Researcher: The target is a DNA-binding protein from Alphaproteobacteria, possibly just one domain of it: MPFYRRDHLKLIAKAKLDDALLLLAHRRWSNAYYLGGFAVEIGLKACVAKQMSAEVIPDKKFINDMHTHVLPSLIGLAGLSEEKRTKEASDADFAQNWGIAAQWSPEKRYEVVDPTSAQLLLAAVNDSASGVFPWIQTYW

The starting design is a 68-residue minibinder: SDETKKELKENYKEAKEEAEELAEEIKDTDDESDKRLLKLKLKAVKTMAKYIAAVIKEEDDDDDDDDQ

Structure prediction before any mutation:
């Protein structure tokens, strides 16, 4: 396993979210949006790291796919597809929040993000009851 | 710092004003699809306002503990 220790990924993900929320409070919309999405990506990669320690030896495709920034793909690699489907079925707010978060990509680092997009993403990610990030934390 | 807290308090006030404007806009909106989008934005702005308030409180607590 490379240097991506699961415990480090958890700490980094939380730090990214805390920084994103602080940037949001200061109306730094593009940076808040960018870091908020990375918090989710890194959190899901912590779940992938957990899956690898629990799985039979992964094939080369799995290892290459881990480098994705596509959040829905990371759900599959983390083995959380059924858990996400169940959560979406039982929590309509989570389903909406995931839909918002899943549109994120790191290509946004080169774009001016409007305030509404940043506000919607951080609300979708950080909600204590139905947020994407607290849901990830229950599995990582 | 005093500059940071002043900025956050102004941002909080603006977020609360934006929430009030969105609430009025929702009342004047007939289309259900448009109304749902406005309600989603209102929820996001209210959530941001709550977070700004929490950051302001943390800054006040840190300043009080450190200096005097």
């Amino acid at each position: 396993m490379p240097f991506y220790r699961r415990d480090h990924l958890k700490l980094i993900a939380k730090a990214k979210l805390d920084d994103a929320l602080l940037l949001l409070a200061h109306r730094r919309w593009s940076n808040a949006y960018y870091l908020g999405g990375f918090a989710v990506e890194i959190g899901l990669k912590a779940c992938v790291a957990k899956q690898m320690s629990a799985e039979v030896i992964p094939d080369k495709k799995f290892i290459n796919d881990m480098h994705t920034h596509v959040l829905p793909s990371l759900i599959g690699l983390a083995g959380l597809s059924e858990e996400k489907r169940t959560k979406e079925a039982s929590d309509a707010d989570f389903a909406q929040n995931w839909g918002i978060a899943a549109q994120w990509s790191p290509e946004k680092r080169y774009e001016v993000v409007d305030p509404t997009s940043a506000q919607l993403l951080l609300a979708a990610v950080n909600d204590s009851a139905s947020g994407v990030f607290p849901w990830i934390q229950t599995y990582w | 710092s005093d500059e940071t807290k002043k900025e956050l308090k102004e941002n909080y006030k603006e977020a609360k004003e934006e929430a009030e404007e969105l609430a009025e806009e929702i009342k004047d909106t007939d289309d259900e699809s448009d109304k749902r989008l406005l309600k989603l934005k209102l929820k996001a702005v209210k959530t941001m306002a709550k977070y700004i308030a929490a950051v302001i409180k943390e800054e006040d607590d840190d300043d009080d503990d450190d200096d005097q």

Where do they meet?

Modeller: The structures and binding effects are all predicted, not measured, and could be wrong. The binder's first helix lies against target A25, H26 and the loop residue R27. Its second helix covers a largely helical surface that includes target L21, L24, A25, W29, Q96, T116, Q119, L120 and A123.

Researcher: The first trial is Y51→I + E58→N. Binder Y51, in the second helix, rests against target L21 and A25, while E58 has no lasting contact. What happens?

Modeller: The pair is computed to be strongly favorable and becomes the template, the design that further mutations build on. I51 touches target L21 and L24, binder M48 and V55 settle against A25, and N58 stays clear of the target. A compact aliphatic side chain may suit this hydrophobic patch better than tyrosine, though neither mutation is tested alone.

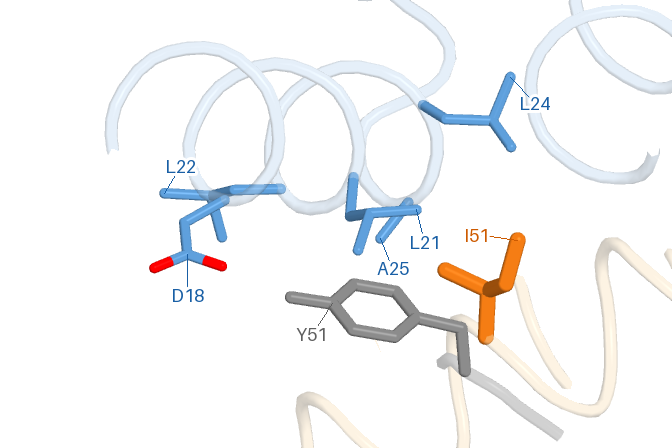
Y51→I near target L21, L24 and A25, with the old side chain in gray, the new one in orange and target residues in blue. Here and below, any dashes link polar atoms that lie close in one sampled model; the text goes by what most predictions agree on, which may be fewer bonds.

Researcher: What about E14→D? Binder E14, in the first helix, forms a salt bridge with target R27.

Modeller: It is computed to be neutral, so the template stays. The shorter aspartate loses the bridge, which suggests this charge pair contributes little.

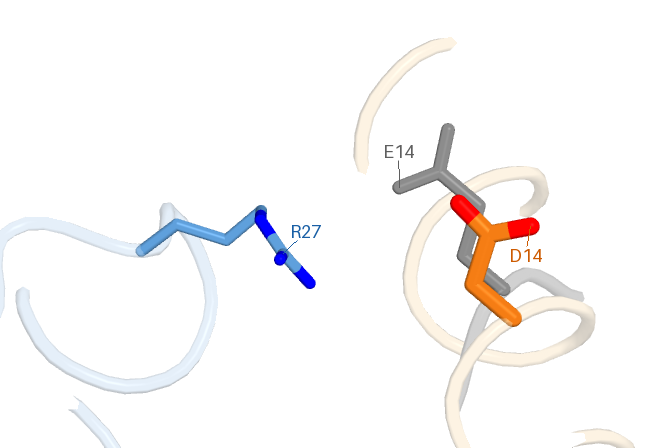
E14→D beside target R27.

Researcher: Next is V45→T + M48→N. Binder V45 only grazes target Q119, while M48 lies against L24, A25, W29 and Q119.

Modeller: Together they are computed to be unfavorable and are dropped. T45 still grazes Q119, but N48 keeps only its Q119 contact. A short polar amide probably cannot replace methionine against the leucine and tryptophan, although T45 may share the cost.

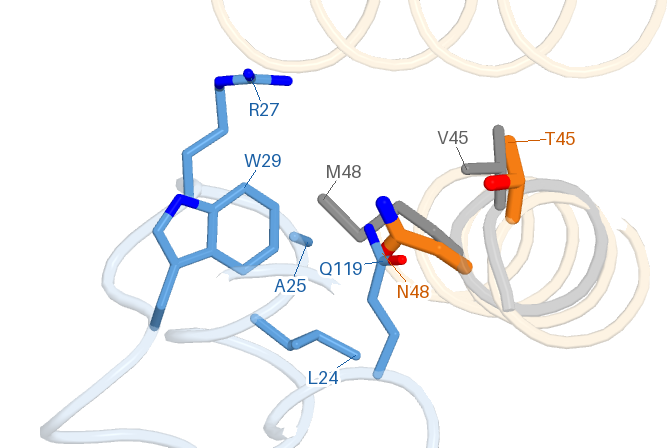
V45→T + M48→N with target L24, A25, W29 and Q119.

Researcher: And D67→N, in the binder's acidic tail, which makes no regular contact with the target?

Modeller: The computed effect is neutral, and it is not kept. N67 is just as detached. The bridge from binder E14 to target R27 also disappears, again without apparent cost.

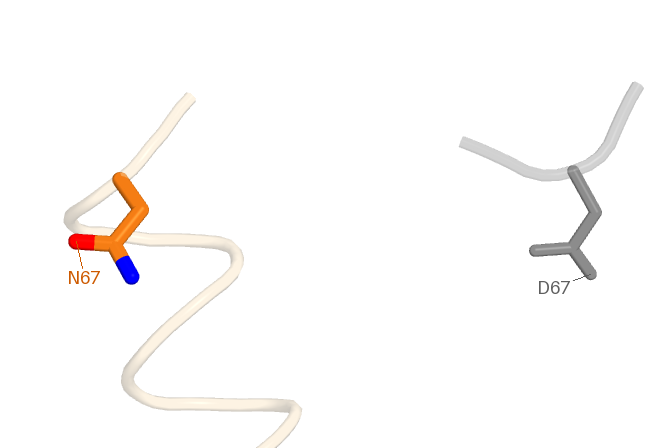
D67→N, with the old binder overlaid on the new pose and no target residue near enough to draw.

Researcher: Consider A44→K + V55→A, both in the second helix. Binder A44 sits against target Q119 and L120, and V55 against A25.

Modeller: This combination is computed to be strongly unfavorable, leaving the template as it is. The binder can no longer be placed reliably, so there are no new contacts to read. Lysine may crowd a spot that fits alanine, but the smaller residue at 55 could also matter.

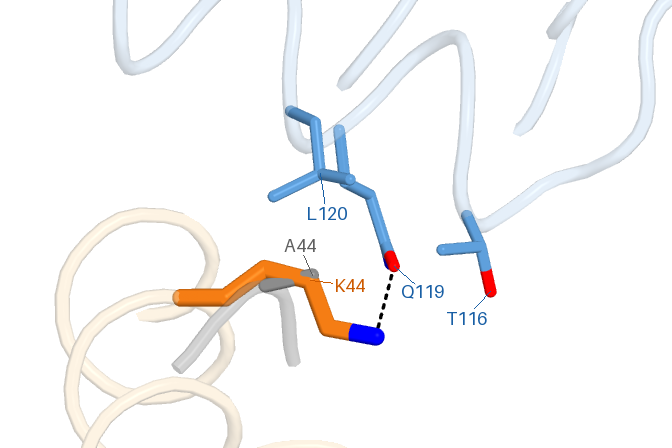
A44→K near target T116, Q119 and L120.

Researcher: How does N11→S + M48→I fare? Binder N11 hydrogen-bonds to the backbone of target A25 and leans on R27. M48 has its contacts around L24 and W29.

Modeller: It is computed to be heavily unfavorable and is discarded. The binding geometry becomes uncertain. Isoleucine is hydrophobic, but it branches near the backbone and may lack methionine's flexible reach. This trial cannot separate that from the effect of serine.

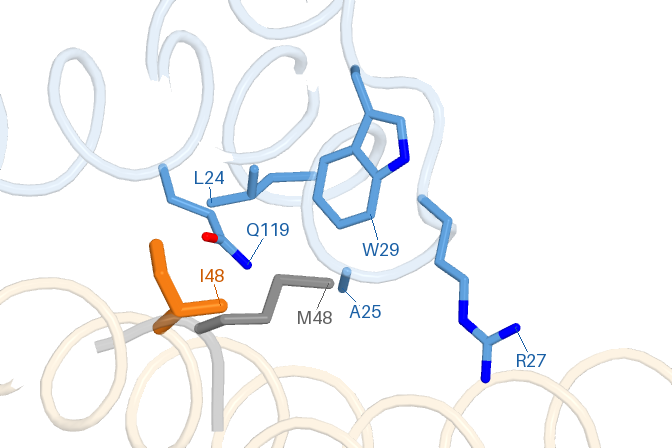
M48→I among target L24, A25, R27, W29 and Q119.

Researcher: Now L8→Q + K41→T. Binder L8 nestles against target A25 and H26, and K41 just brushes T116 in this template.

Modeller: These are computed to be very unfavorable, so neither is kept. No dependable arrangement of the complex emerges. Losing leucine's nonpolar contact is a plausible cause, but threonine, which favors helices less than lysine does, could contribute.

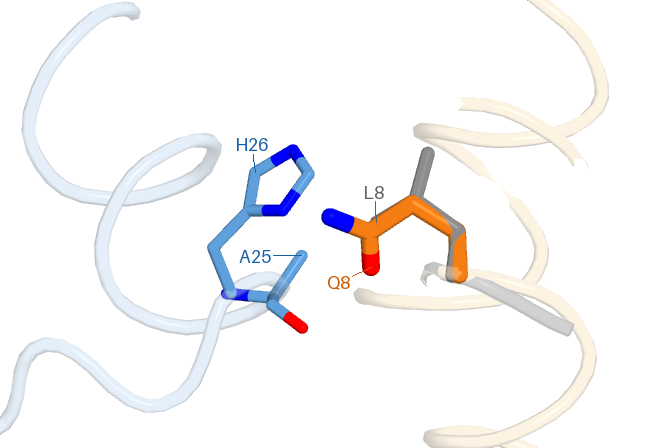
L8→Q near target A25 and H26, with the variant overlaid on the earlier design's pose.

Researcher: What does A44→Y do by itself, where alanine meets target Q119 and L120?

Modeller: Tyrosine is computed to be strongly unfavorable, and alanine stays. Again the binder has no trustworthy placement. The helices probably approach too closely here for a large side chain, which would also fit the lysine result.

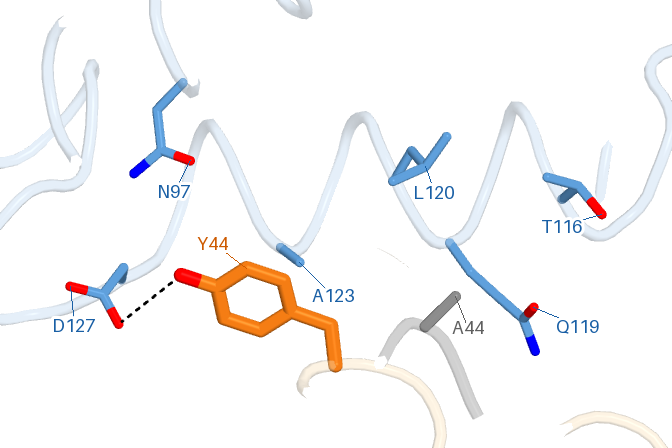
A44→Y with target residues including Q119, L120 and A123.

Researcher: Then V55→L, replacing the binder valine that touches target A25?

Modeller: That is computed to make little difference and is not adopted. L55 touches target L22 instead. Binder L40 gains target I100 and K41 hydrogen-bonds to T116, while M48 loses A25. This edge of the interface seems to accept either aliphatic residue.

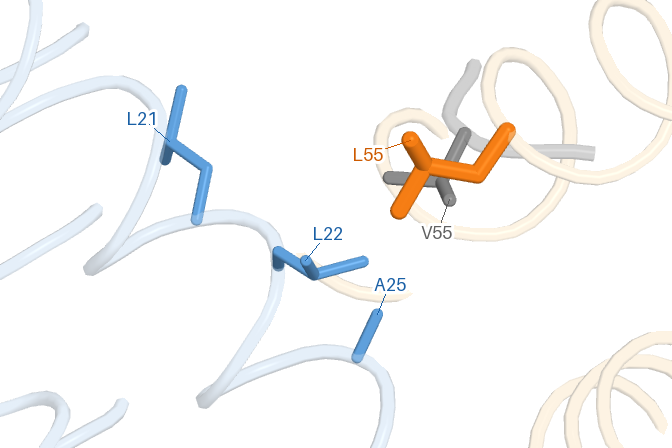
V55→L near target L21, L22 and A25.

Researcher: Take N11→S alone. The asparagine has that hydrogen bond to the target's A25 backbone and its contact with R27.

Modeller: The mutation is computed to be unfavorable and is left out. Yet S11 keeps both interactions and adds a hydrogen bond to R27. Binder K43 also pairs with target D93, and M48 trades A25 for R27. The contacts do not explain the setback. It is milder than with N11→S + M48→I, suggesting that isoleucine added a cost of its own.

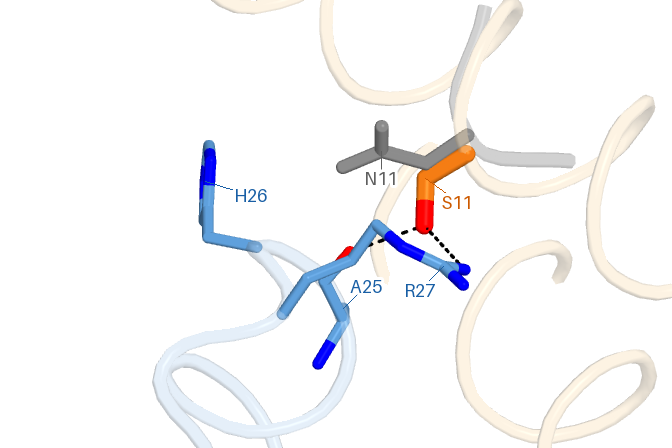
N11→S beside target A25, H26 and R27.

Researcher: What about T47→S? Binder T47, in the second helix, faces and touches target A123.

Modeller: Serine is computed to be strongly favorable, and it joins I51 and N58 in the new template. S47 still touches A123. Binder L40 gains target Q96 and I100, and K43 forms a salt bridge with D93, while M48 loses A25. Removing threonine's branching methyl group may let the helix seat better along the target.

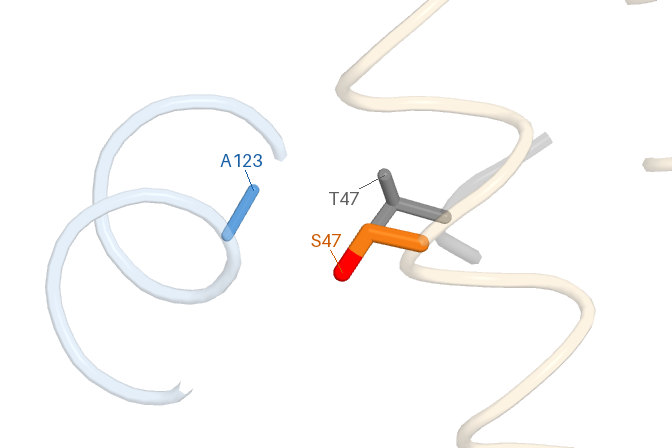
T47→S opposite target A123.

Researcher: On that template comes S33→K + V55→A. Binder S33 makes no persistent contact, and V55 now touches target L22 and A25.

Modeller: The pair is computed to be neutral and is not carried forward. K33 stays off the target, and A55 only skims L22 and A25. Position 55 therefore looks tolerant, which points to lysine as the likelier problem in A44→K + V55→A, though the template differs.

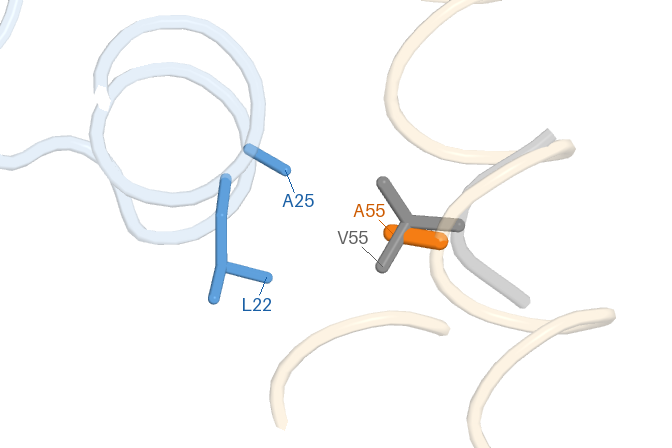
V55→A near target L22 and A25.

Researcher: And N11→D? It replaces the binder amide that bonds to the target's A25 backbone and rests on R27.

Modeller: A strongly unfavorable effect is computed, so N11 remains. D11 stays against R27 and forms a salt bridge with it, but loses the backbone hydrogen bond. Asparagine can donate to a carbonyl oxygen, whereas charged aspartate cannot, and the new bridge apparently does not compensate. That bond is only part of the story, since serine kept it and still fell short.

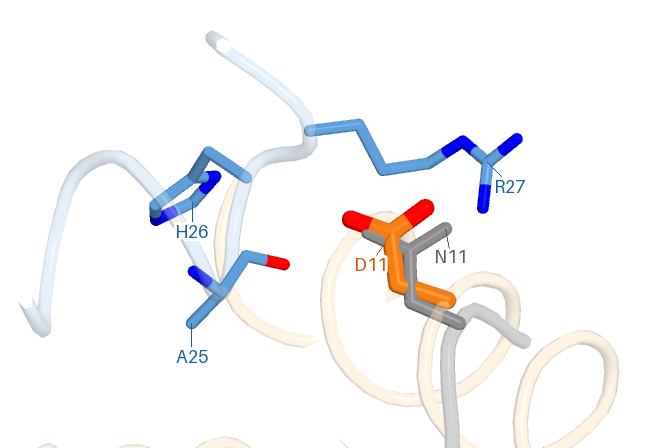
N11→D beside target A25, H26 and R27.

Researcher: E14→D comes up on this template too, where the glutamate is bridging to target R27.

Modeller: Once more it is computed to be neutral, and E14 stays. D14 makes no stable contact, reinforcing the inference that this bridge is dispensable.

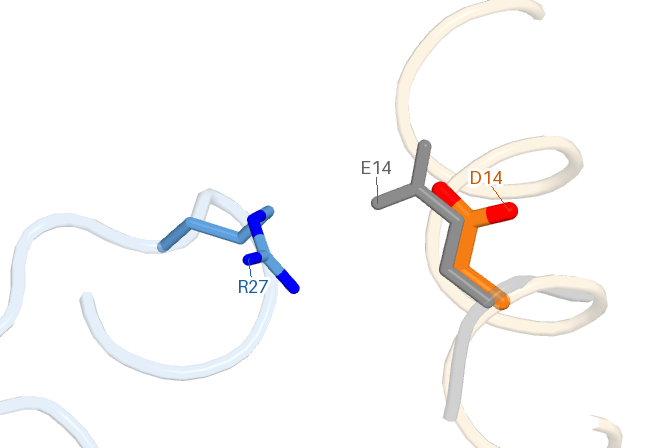
E14→D with target R27.

Researcher: What of T4→I? Binder T4, early in the first helix, has only a glancing contact with target H26.

Modeller: The swap is computed to have no real effect and is not retained. I4 is equally marginal against H26, and binder L40 loses target I100. The position is probably too peripheral for added hydrophobicity to help.

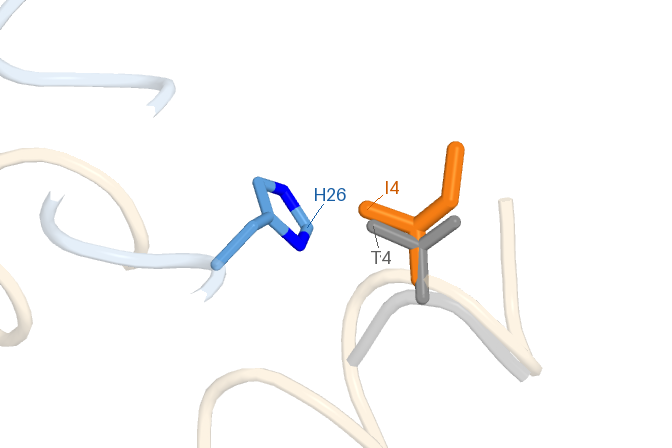
T4→I near target H26.

Researcher: Next, K43→Y, at the binder lysine that forms the salt bridge with target D93.

Modeller: It comes out neutral in the computation, leaving K43 in place. Y43 gives up the bridge, but hydrogen-bonds to target N97 and lies against A123, while binder L40 loses I100. The gains and losses may roughly cancel.

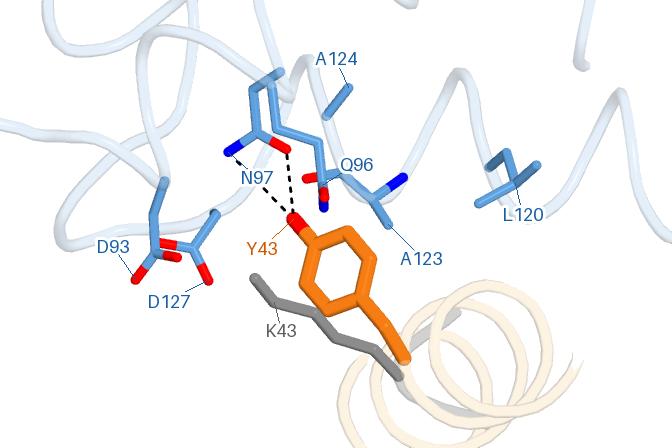
K43→Y with target residues including D93, N97 and A123.

Researcher: And N11→W + S47→M? Binder N11 engages the target's A25 backbone and R27, and S47 touches A123.

Modeller: Together they are computed to be neutral, so the template holds. The binder shifts position, however. W11 lies against target H26 and R27 without the backbone bond, and M47 reaches L21, L122, A123 and N126. Binder R36 engages target A92, D93 and Q96, while E7 loses its hydrogen bond to H26 and L8 loses A25 and H26. The new contacts seem to offset the lost ones, but that does not show either large residue would fit alone.

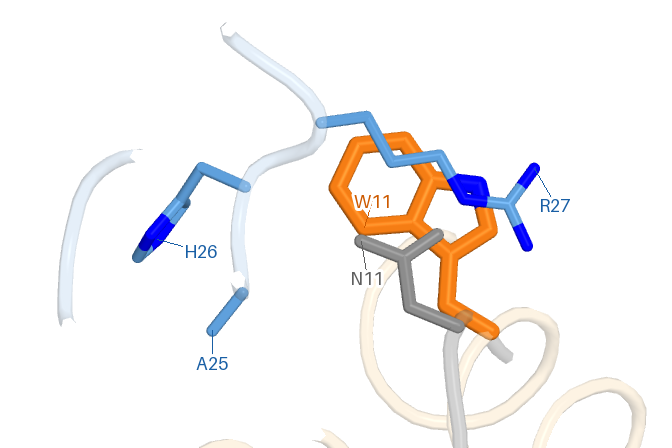
N11→W beside target A25, H26 and R27.

Researcher: Which design ranks best overall?

Modeller: The one with T47→S + Y51→I + E58→N. Its predicted binding is far better than the start's, and its interface is modelled with confidence. Its sequence is: SDETKKELKENYKEAKEEAEELAEEIKDTDDESDKRLLKLKLKAVKSMAKIIAAVIKNEDDDDDDDDQ

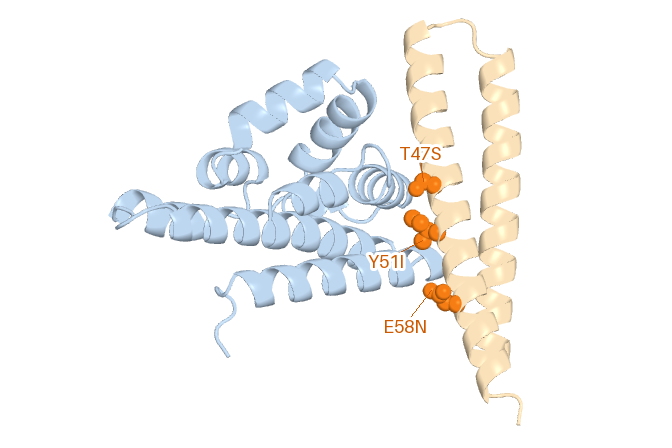
The final complex, with the target in pale blue, the binder in pale orange and side chains that differ from the start as orange spheres.

Researcher: What does this target want from a binder?

Modeller: The predictions favor a closely fitted, mostly nonpolar second helix. Binder L40 covers target Q96, I100 and L120, M48 reaches L24, W29 and Q119, and I51 and I52 meet L21 and A25. The support for M48 and I51 comes from paired mutations. Small side chains are favored alongside them: alanine at 44, against target Q119 and L120, and serine rather than threonine at 47, against A123.

On the first helix, they favor asparagine at 11, bonded to the target's A25 backbone, and probably leucine at 8, against A25 and H26, beside E7's hydrogen bond to H26. Binder positions 4, 14, 43, 55 and 67 tolerate the substitutions tried, and neither the E14 nor the K43 salt bridge appears essential.

The predictions argue against bulk at 44, against serine or especially aspartate at 11, and, less certainly, against glutamine at 8 or asparagine and isoleucine at 48. Here, fit seems to count for more than an extra hydrogen bond or charge pair.